The target is the bacterial quinol monooxygenase YgiN: MTQLALIIRHQTRPGQRDQVRKVWETHLAPAVDGNPGHLAYFYCFDDTDPDAISAFQVYDSAESSQQFLQTAAYAAYLRDVEPLLTGPPQVTPLTPVWSKRPTASGDRVDVV

The starting binder is a nanobody: QLQLVESGGGLVQPGGSLRLSCEASGFTFNPPIVYWYRQAPGKQRELVAFIYFEVLTYYADSVKGRFTISRDNAKNTVYLQMNSLRPEDTAIYYCVTPVRVGGKFYNYWGKGTPVTVSS

Computed backbone of the complex, before any changes:
């Protein structure tokens, strides 16, 4: 089973980053938290650009990512967030080649 | 020098089909993701579909089951096959991909291809 890792970067319209976070928290945070196919998800403000957000995420498979993209939560997020962004997100595909072993019972990323 | 050119739009009756093309020139066309957007007059721009490499696709609910996105890397082209067209699909269709310039990402948009679906 091949994991799918990626960084997605959103450029928000000037001054809209907090509102973009609120839209994400309303629609996607609960869906991500409840999705066993998401092995990792970090939603981050960019400290060098006040209108940029980066999300690092790992799915357990490409199929899991396809299934997540088909959810009502994802559709609602896209609908509400689109007016707040300057354009589509940038996507950087990643292959995990090493990950820290989980301490205790944290999330785990299998390296292939 | 980098250029995205949409083509394949036109006038079609409801229920008809069109195939849009997004042809890249000036580079080897292998971006990880290519998006199709549309914008009808007086409306906000709307994501229609995207393709991540050759295997991961997304479709907006309004087009799911009717539109199919695909790519042919040998021709540097991404396609949007649009079937069962409705008047609500009338819009200018754009393809777009992120491009890195000088360490920053920019979204590179084509000029658009108009699609009119009218009875």
């Amino acid at each position: 089973m091949t994991q799918l890792a990626l960084i997605i970067r959103h450029q928000t319209r000037p001054g809209q980053r907090d509102q973009v976070r609120k839209v994400w928290e309303t629609h996607l945070a609960p869906a991500v938290d409840g999705n066993p196919g998401h092995l990792a998800y970090f939603y981050c403000f960019d400290d060098t650009d006040p209108d940029a957000i980066s999300a690092f995420q790992v799915y357990d498979s490409a199929e899991s990512s396809q299934q997540f993209l088909q959810t009502a939560a994802y559709a609602a997020y896209l609908r509400d967030v689109e007016p707040l962004l300057t354009g589509p997100p940038q996507v950087t595909p990643l292959t995990p080649v090493w990950s820290k072993r989980p301490t205790a019972s944290g999330d785990r990323v299998d390296v292939v | 020098q980098l250029q995205l050119v949409e083509s394949g739009g036109g006038l079609v009756q409801p229920g008809g089909s069109l195939r849009l093309s997004c042809e890249a020139s000036g580079f080897t066309f292998n971006p990880p993701i290519v998006y199709w957007y549309r914008q009808a007059p007086g409306k906000q721009r709307e994501l229609v579909a995207f393709i991540y490499f050759e295997v991961l696709t997304y479709y907006a609910d309004s087009v799911k089951g009717r539109f199919t996105i695909s790519r042919d890397n040998a021709k540097n082209t991404v396609y949007l096959q649009m079937n069962s067209l409705r008047p609500e699909d009338t819009a200018i269709y754009y393809c777009v991909t992120p491009v890195r310039v000088g360490g920053k990402f920019y979204n590179y948009w084509g000029k658009g291809t108009p699609v009119t679906v009218s009875s």

The site spans a helical region of the target, including S65, Q66, L69, Y74 and L78, and a loop and strand running from P88 to P93. The nanobody's CDR2 faces the helical region and reaches the strand, while CDR1 and CDR3 lie along the loop and strand. Numbering is sequential along each chain and follows no antibody scheme. All structures and effects are computed, and none has been confirmed by experiment. Each step modifies the working design, the best binder up to that point.

Step 1 combines Y58S in CDR2 with P98F in CDR3. Y58 rests on target L69, Y74 and L78, and P98 on target Q90. Predicted affinity decreases, and both are dropped. The variant cannot be placed reliably, though lost aromatic packing or added bulk could be responsible.

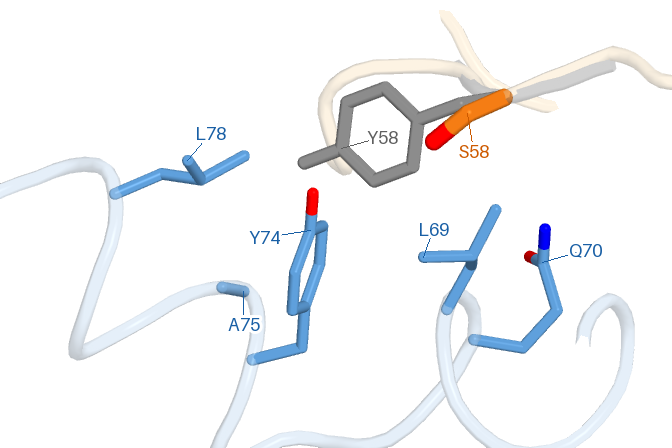
Y58S is overlaid on the earlier pose near target L69, Y74 and L78, with the old side chain gray, the new orange and target residues blue. In every panel, a dashed line is a polar contact in that particular model; the text follows the consensus of the predictions, so the two can differ.

Step 2 makes L56F in CDR2, where leucine lies against target S65, Q66 and L69. A predicted loss follows, so leucine stays. The new geometry is uncertain, but the ring may be too large beside the helix.

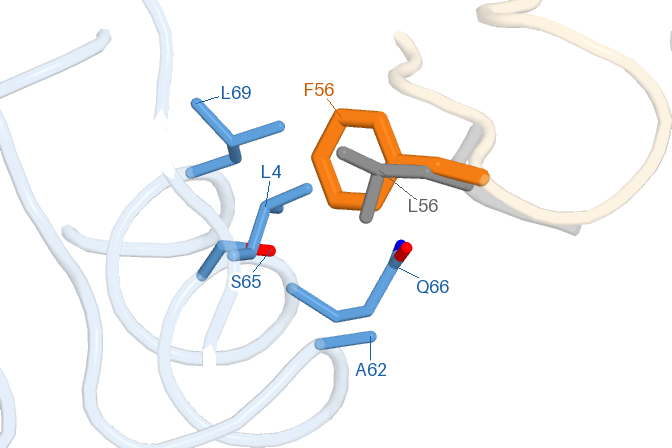
L56F is overlaid near target S65, Q66 and L69.

Step 3 tests N107D in CDR3. The asparagine contacts target P88 and hydrogen bonds to its backbone. Predicted affinity decreases, and N107 remains. No dependable pose emerges, but aspartate probably cannot donate the bond that a backbone carbonyl would accept.

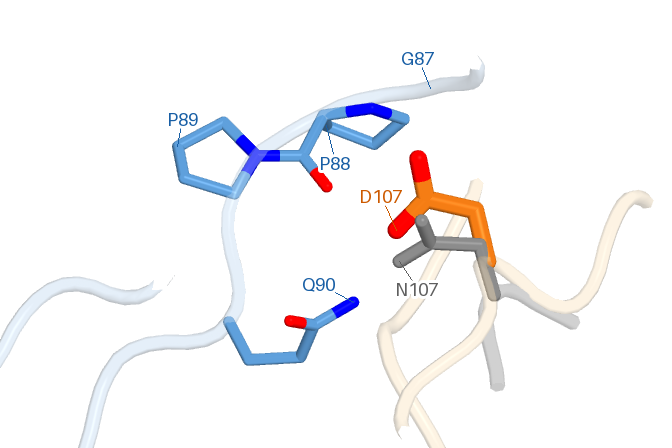
N107D is overlaid near target G87 and P88.

Step 4 introduces T57N in CDR2, where the binder's backbone hydrogen bonds to target Q66. Predicted affinity is essentially unchanged, and threonine is retained. That bond persists, presumably because it needs no particular side chain. Elsewhere, binder P98 gains contact with target P89, while binder N107 loses its hydrogen bond.

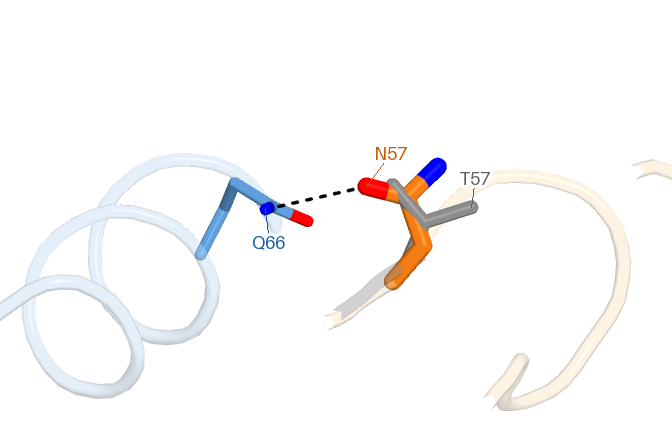
T57N appears beside target Q66.

Step 5 pairs P98L with N107W, replacing residues that touch target Q90 and P88, respectively. The pair brings a predicted loss and is discarded. The pose is unresolved, and either larger side chain might crowd the target loop.

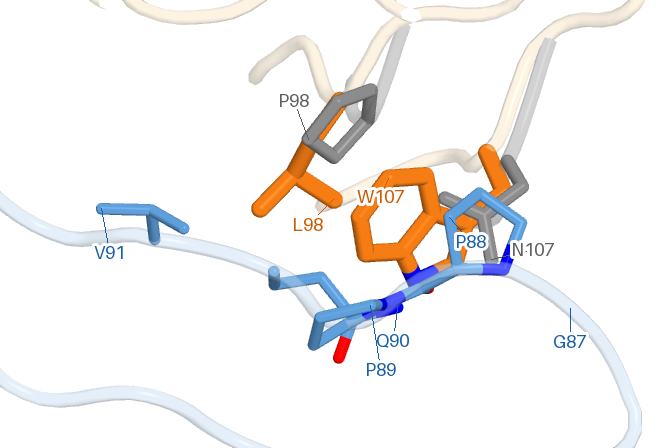
P98L and N107W are overlaid near target P88 and Q90.

Step 6 makes F105R in CDR3, whose phenylalanine leans on target Q90. Predicted affinity decreases, so F105 stays. Arginine's contacts cannot be assigned, although repulsion from nearby target R9 is one possibility.

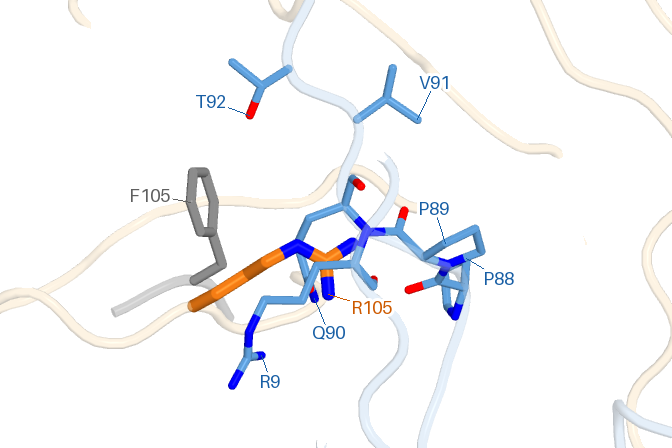
F105R is overlaid near target R9 and Q90.

Step 7 joins F53T in CDR2 with N107H. F53 covers target P93, and N107 bonds to the backbone of target P88. Predicted affinity increases, and both replacements enter the working design. H107 keeps the hydrogen bond and also meets target G87, whereas T53 has no consistent partner here. Binder F50 and L56 gain contact with target Y74 and A62, respectively, and binder R100 approaches target R9. Histidine may fit the loop more fully while still donating a bond, but neither replacement is tested alone.

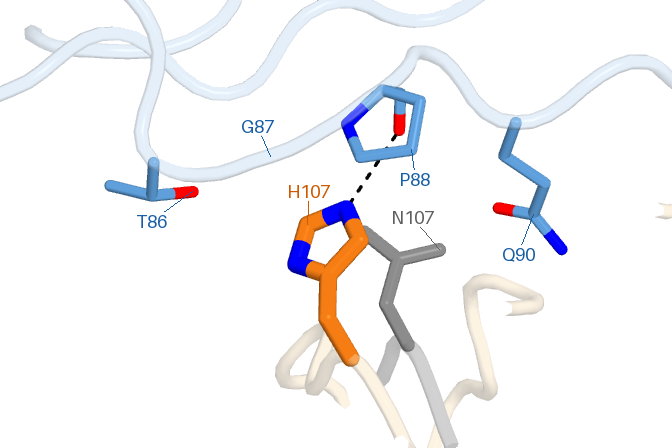
N107H appears with target G87 and P88.

Step 8 applies F50N and L56I in CDR2, at those contacts with target Y74 and A62. The predicted loss is large, and neither is kept. Without a trustworthy structure, the removal of an aromatic ring and the altered branching at position 56 both remain possible causes.

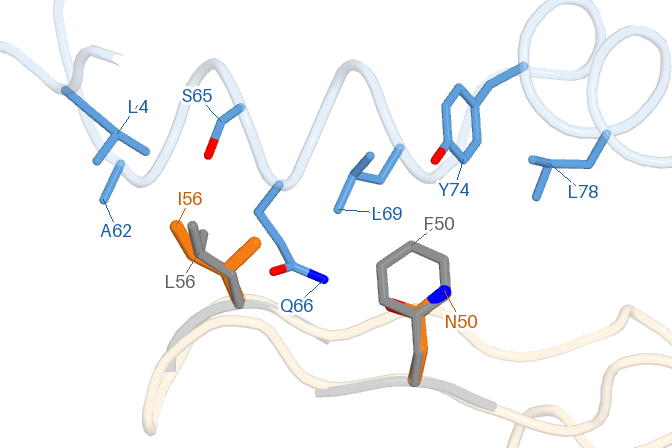
F50N and L56I are overlaid near target A62, L69 and Y74.

Step 9 makes L56N, exchanging the leucine that touches target A62. Predicted affinity increases sharply, and N56 joins the working design. It hydrogen bonds to target Q66 and the backbone of target A62. A short amide appears to satisfy polar groups that leucine could only cover. The gain comes even though binder P32 loses contact with target P93, and binder K64 its bond to target Q70.

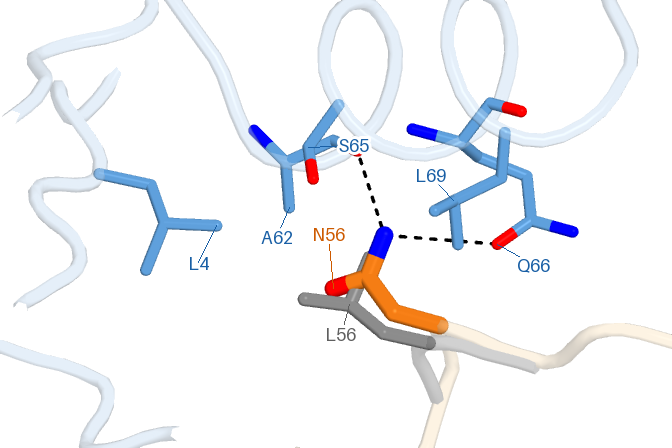
L56N appears with target A62 and Q66.

Step 10 combines V55L in CDR2 with F105L. V55 only grazes target Q66, while F105 now lies on target R9 and Q90. The result is a predicted gain, and both are carried forward. L55 remains peripheral, L105 adds target Q11 to the earlier contacts, and binder R100 settles against target R9. A flexible leucine may follow this surface better than a ring, though the two effects are not separated.

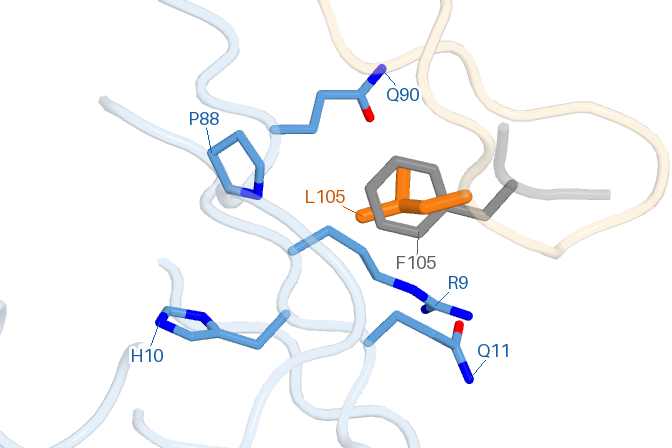
F105L appears with target R9, Q11 and Q90.

Step 11 tests Y35K in CDR1 with T57V. Y35 sits against target P88 and P89 and bonds to the latter's backbone, and T57 now bonds to target Q66 through both backbone and side chain. Predicted affinity decreases steeply, and the pair is dropped. The pose is uncertain, but charge beside the prolines or removal of the threonine hydroxyl could be costly.

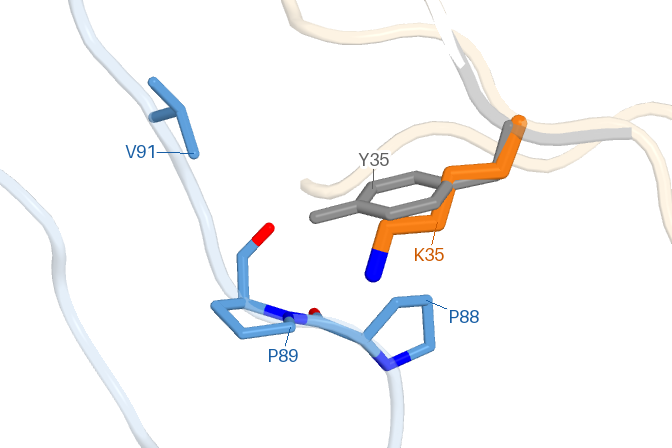
Y35K is overlaid near target P88 and P89.

Step 12 makes Y52I and L55D in CDR2. Y52 contacts target L6, L69, V91 and P93 and hydrogen bonds to target S65, while L55 skims target A62, E63 and Q66. A predicted loss leaves the working design as it is. I52 retains only target V91 and P93, and D55 stays marginal. Binder N56 trades its bond to target A62 for one to S65. Isoleucine's shorter reach is a plausible cause, although the added charge may contribute.

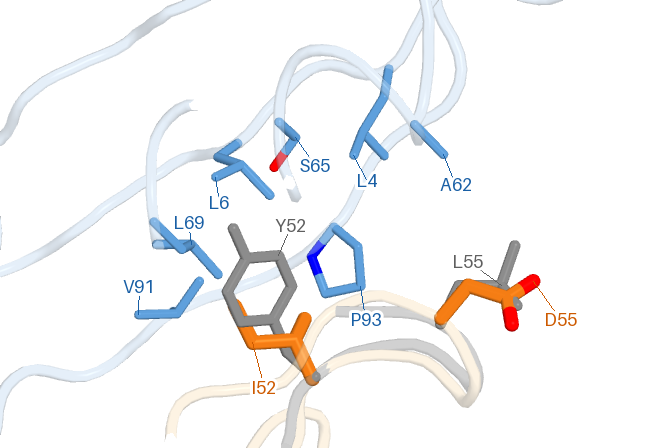
Y52I and L55D appear with target L6, S65, V91 and P93.

Step 13 pairs N56Q with P98D. N56 bonds to target A62 and Q66, and P98 rests on target P89 and Q90. Predicted affinity decreases greatly, and neither is adopted. The new contacts are unreliable, but a longer amide may miss its partners, and losing proline may loosen CDR3.

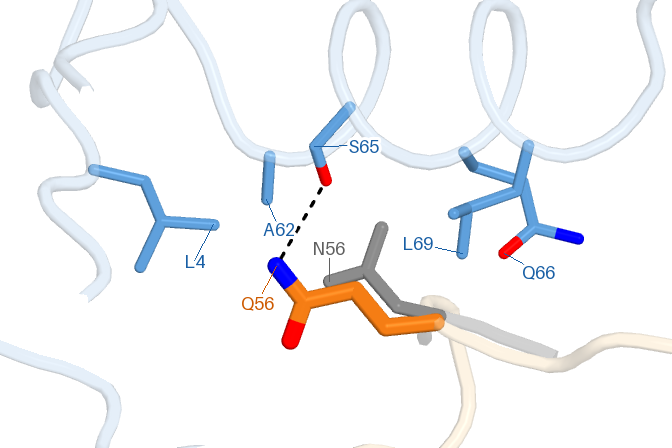
N56Q appears near target A62 and Q66.

Step 14 introduces Y35V and N56Y, replacing hydrogen bond partners of target P89 and of target A62 and Q66, respectively. A large predicted loss rules the pair out. V35 touches only target P88, Y56 lies against target L6, S65 and L69, and binder Y52 loses its hold on the latter two. The new packing probably cannot make up for the missing bonds.

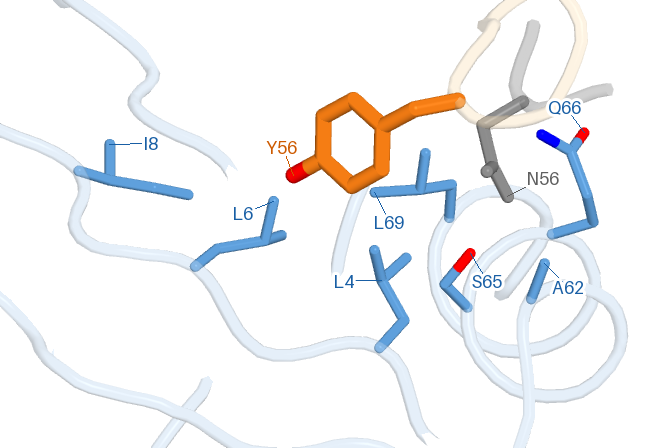
N56Y appears with target L6, S65 and L69.

Step 15 makes P32S in CDR1, where proline brushes target V91, T92 and P93. Predicted affinity holds about level, and proline stays. Serine bonds to the backbone of target V91, and binder K104 meets target Q11. These added contacts do not explain the flat result.

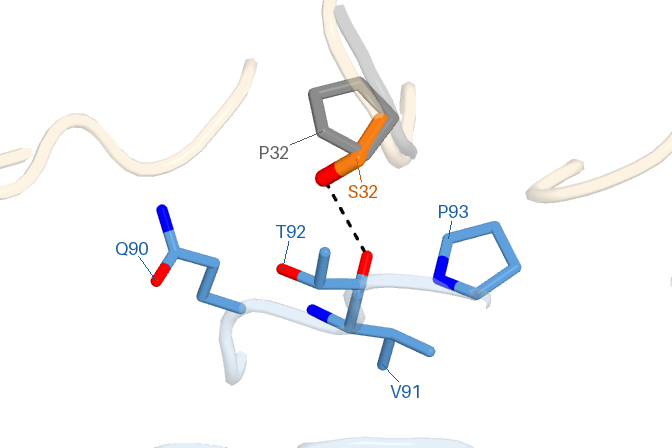
P32S appears with target V91, T92 and P93.

Step 16 combines Y35H with Y52N. Y35 engages target P88 and P89, and Y52 spans target L6, S65, L69, V91 and P93. Predicted affinity decreases markedly, so both tyrosines remain. The variant has no reliable placement, but its shorter side chains may fail to reach the same partners.

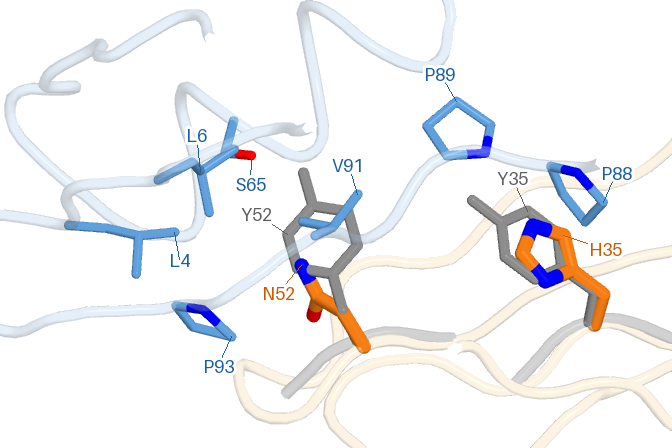
Y35H and Y52N are overlaid near target S65, P89 and V91.

Step 17 applies V99Q and R100V in CDR3. V99 scarcely meets target Q90, while R100 presses against target R9 despite their like charges. The pair gives a large predicted loss and is set aside. With the pose unresolved, the cause is unclear, although any relief of repulsion appears insufficient.

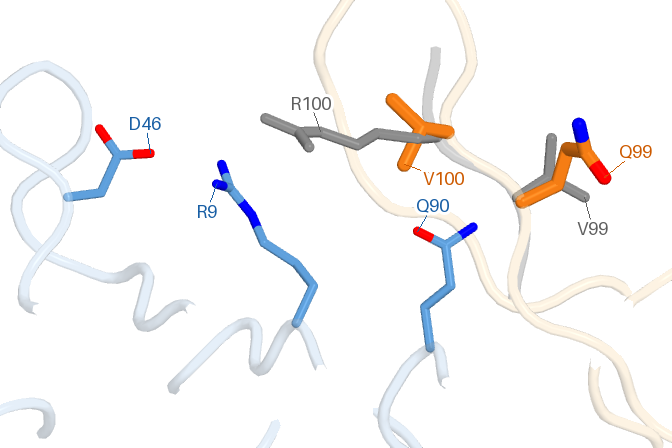
V99Q and R100V are overlaid near target R9, D46 and Q90.

Step 18 tests T53N with H107L. T53 by now touches target P93, and H107 lies on target G87 and P88, bonding to the P88 backbone. Predicted affinity decreases strongly, and both are rejected. No firm pose is available, but leucine's side chain cannot form that bond, which may account for part of the loss.

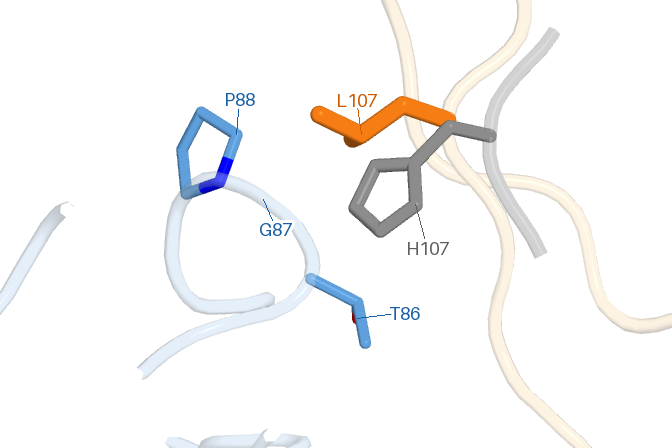
H107L appears near target T86, G87 and P88.

Step 19 makes R100S alone, removing the arginine that lies against target R9. The predicted loss is large, and R100 is retained. Serine finds no lasting contact, and binder N56 loses its bond to target Q66. Arginine may help position CDR3, though the contacts do not fully explain the size of the effect.

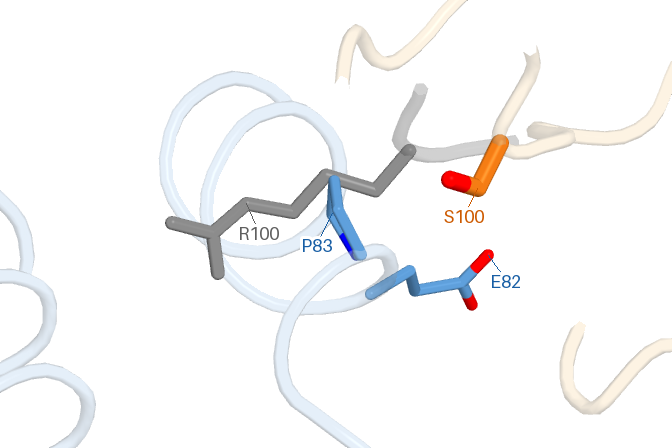
R100S appears with target E82 and P83, with the old binder overlaid on the new pose.

The best design in the series carries F53T, V55L, L56N, F105L and N107H, and its predicted affinity is far above that of the start: QLQLVESGGGLVQPGGSLRLSCEASGFTFNPPIVYWYRQAPGKQRELVAFIYTELNTYYADSVKGRFTISRDNAKNTVYLQMNSLRPEDTAIYYCVTPVRVGGKLYHYWGKGTPVTVSS

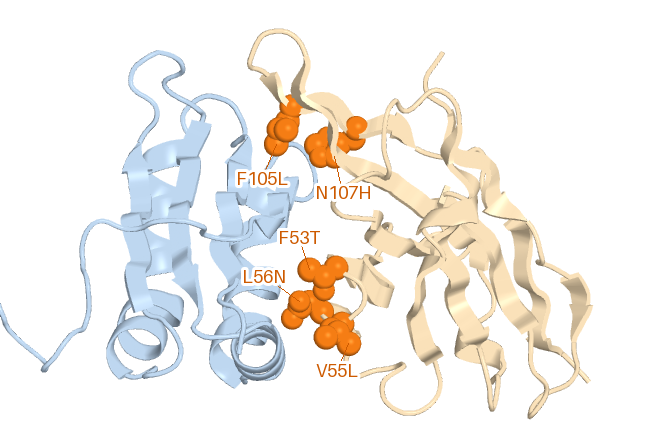
The whole complex shows the target in pale blue, the binder in pale orange and side chains that differ from the start as orange spheres.

The predictions favor a binder that combines aromatic packing with short, well placed polar groups. Against the target's helical region, the clearest preference is asparagine at binder position 56, bonding to target A62 and Q66. Binder T57 also engages Q66, while binder F50, Y52 and Y58 cover the neighboring hydrophobic surface. Along the target's G87 to Q90 stretch, the favored binder residues are tyrosine at 35, proline at 98 and a modestly sized hydrogen bond donor such as histidine at 107. Near target R9, they are arginine at 100 and a nonpolar side chain such as leucine at 105.

Single replacements argue against phenylalanine at 56, aspartate at 107, arginine at 105 and serine at 100. With less certainty about the individual positions, paired replacements argue against giving up the binder's aromatic residues at 35, 50, 52 and 58 or its proline at 98.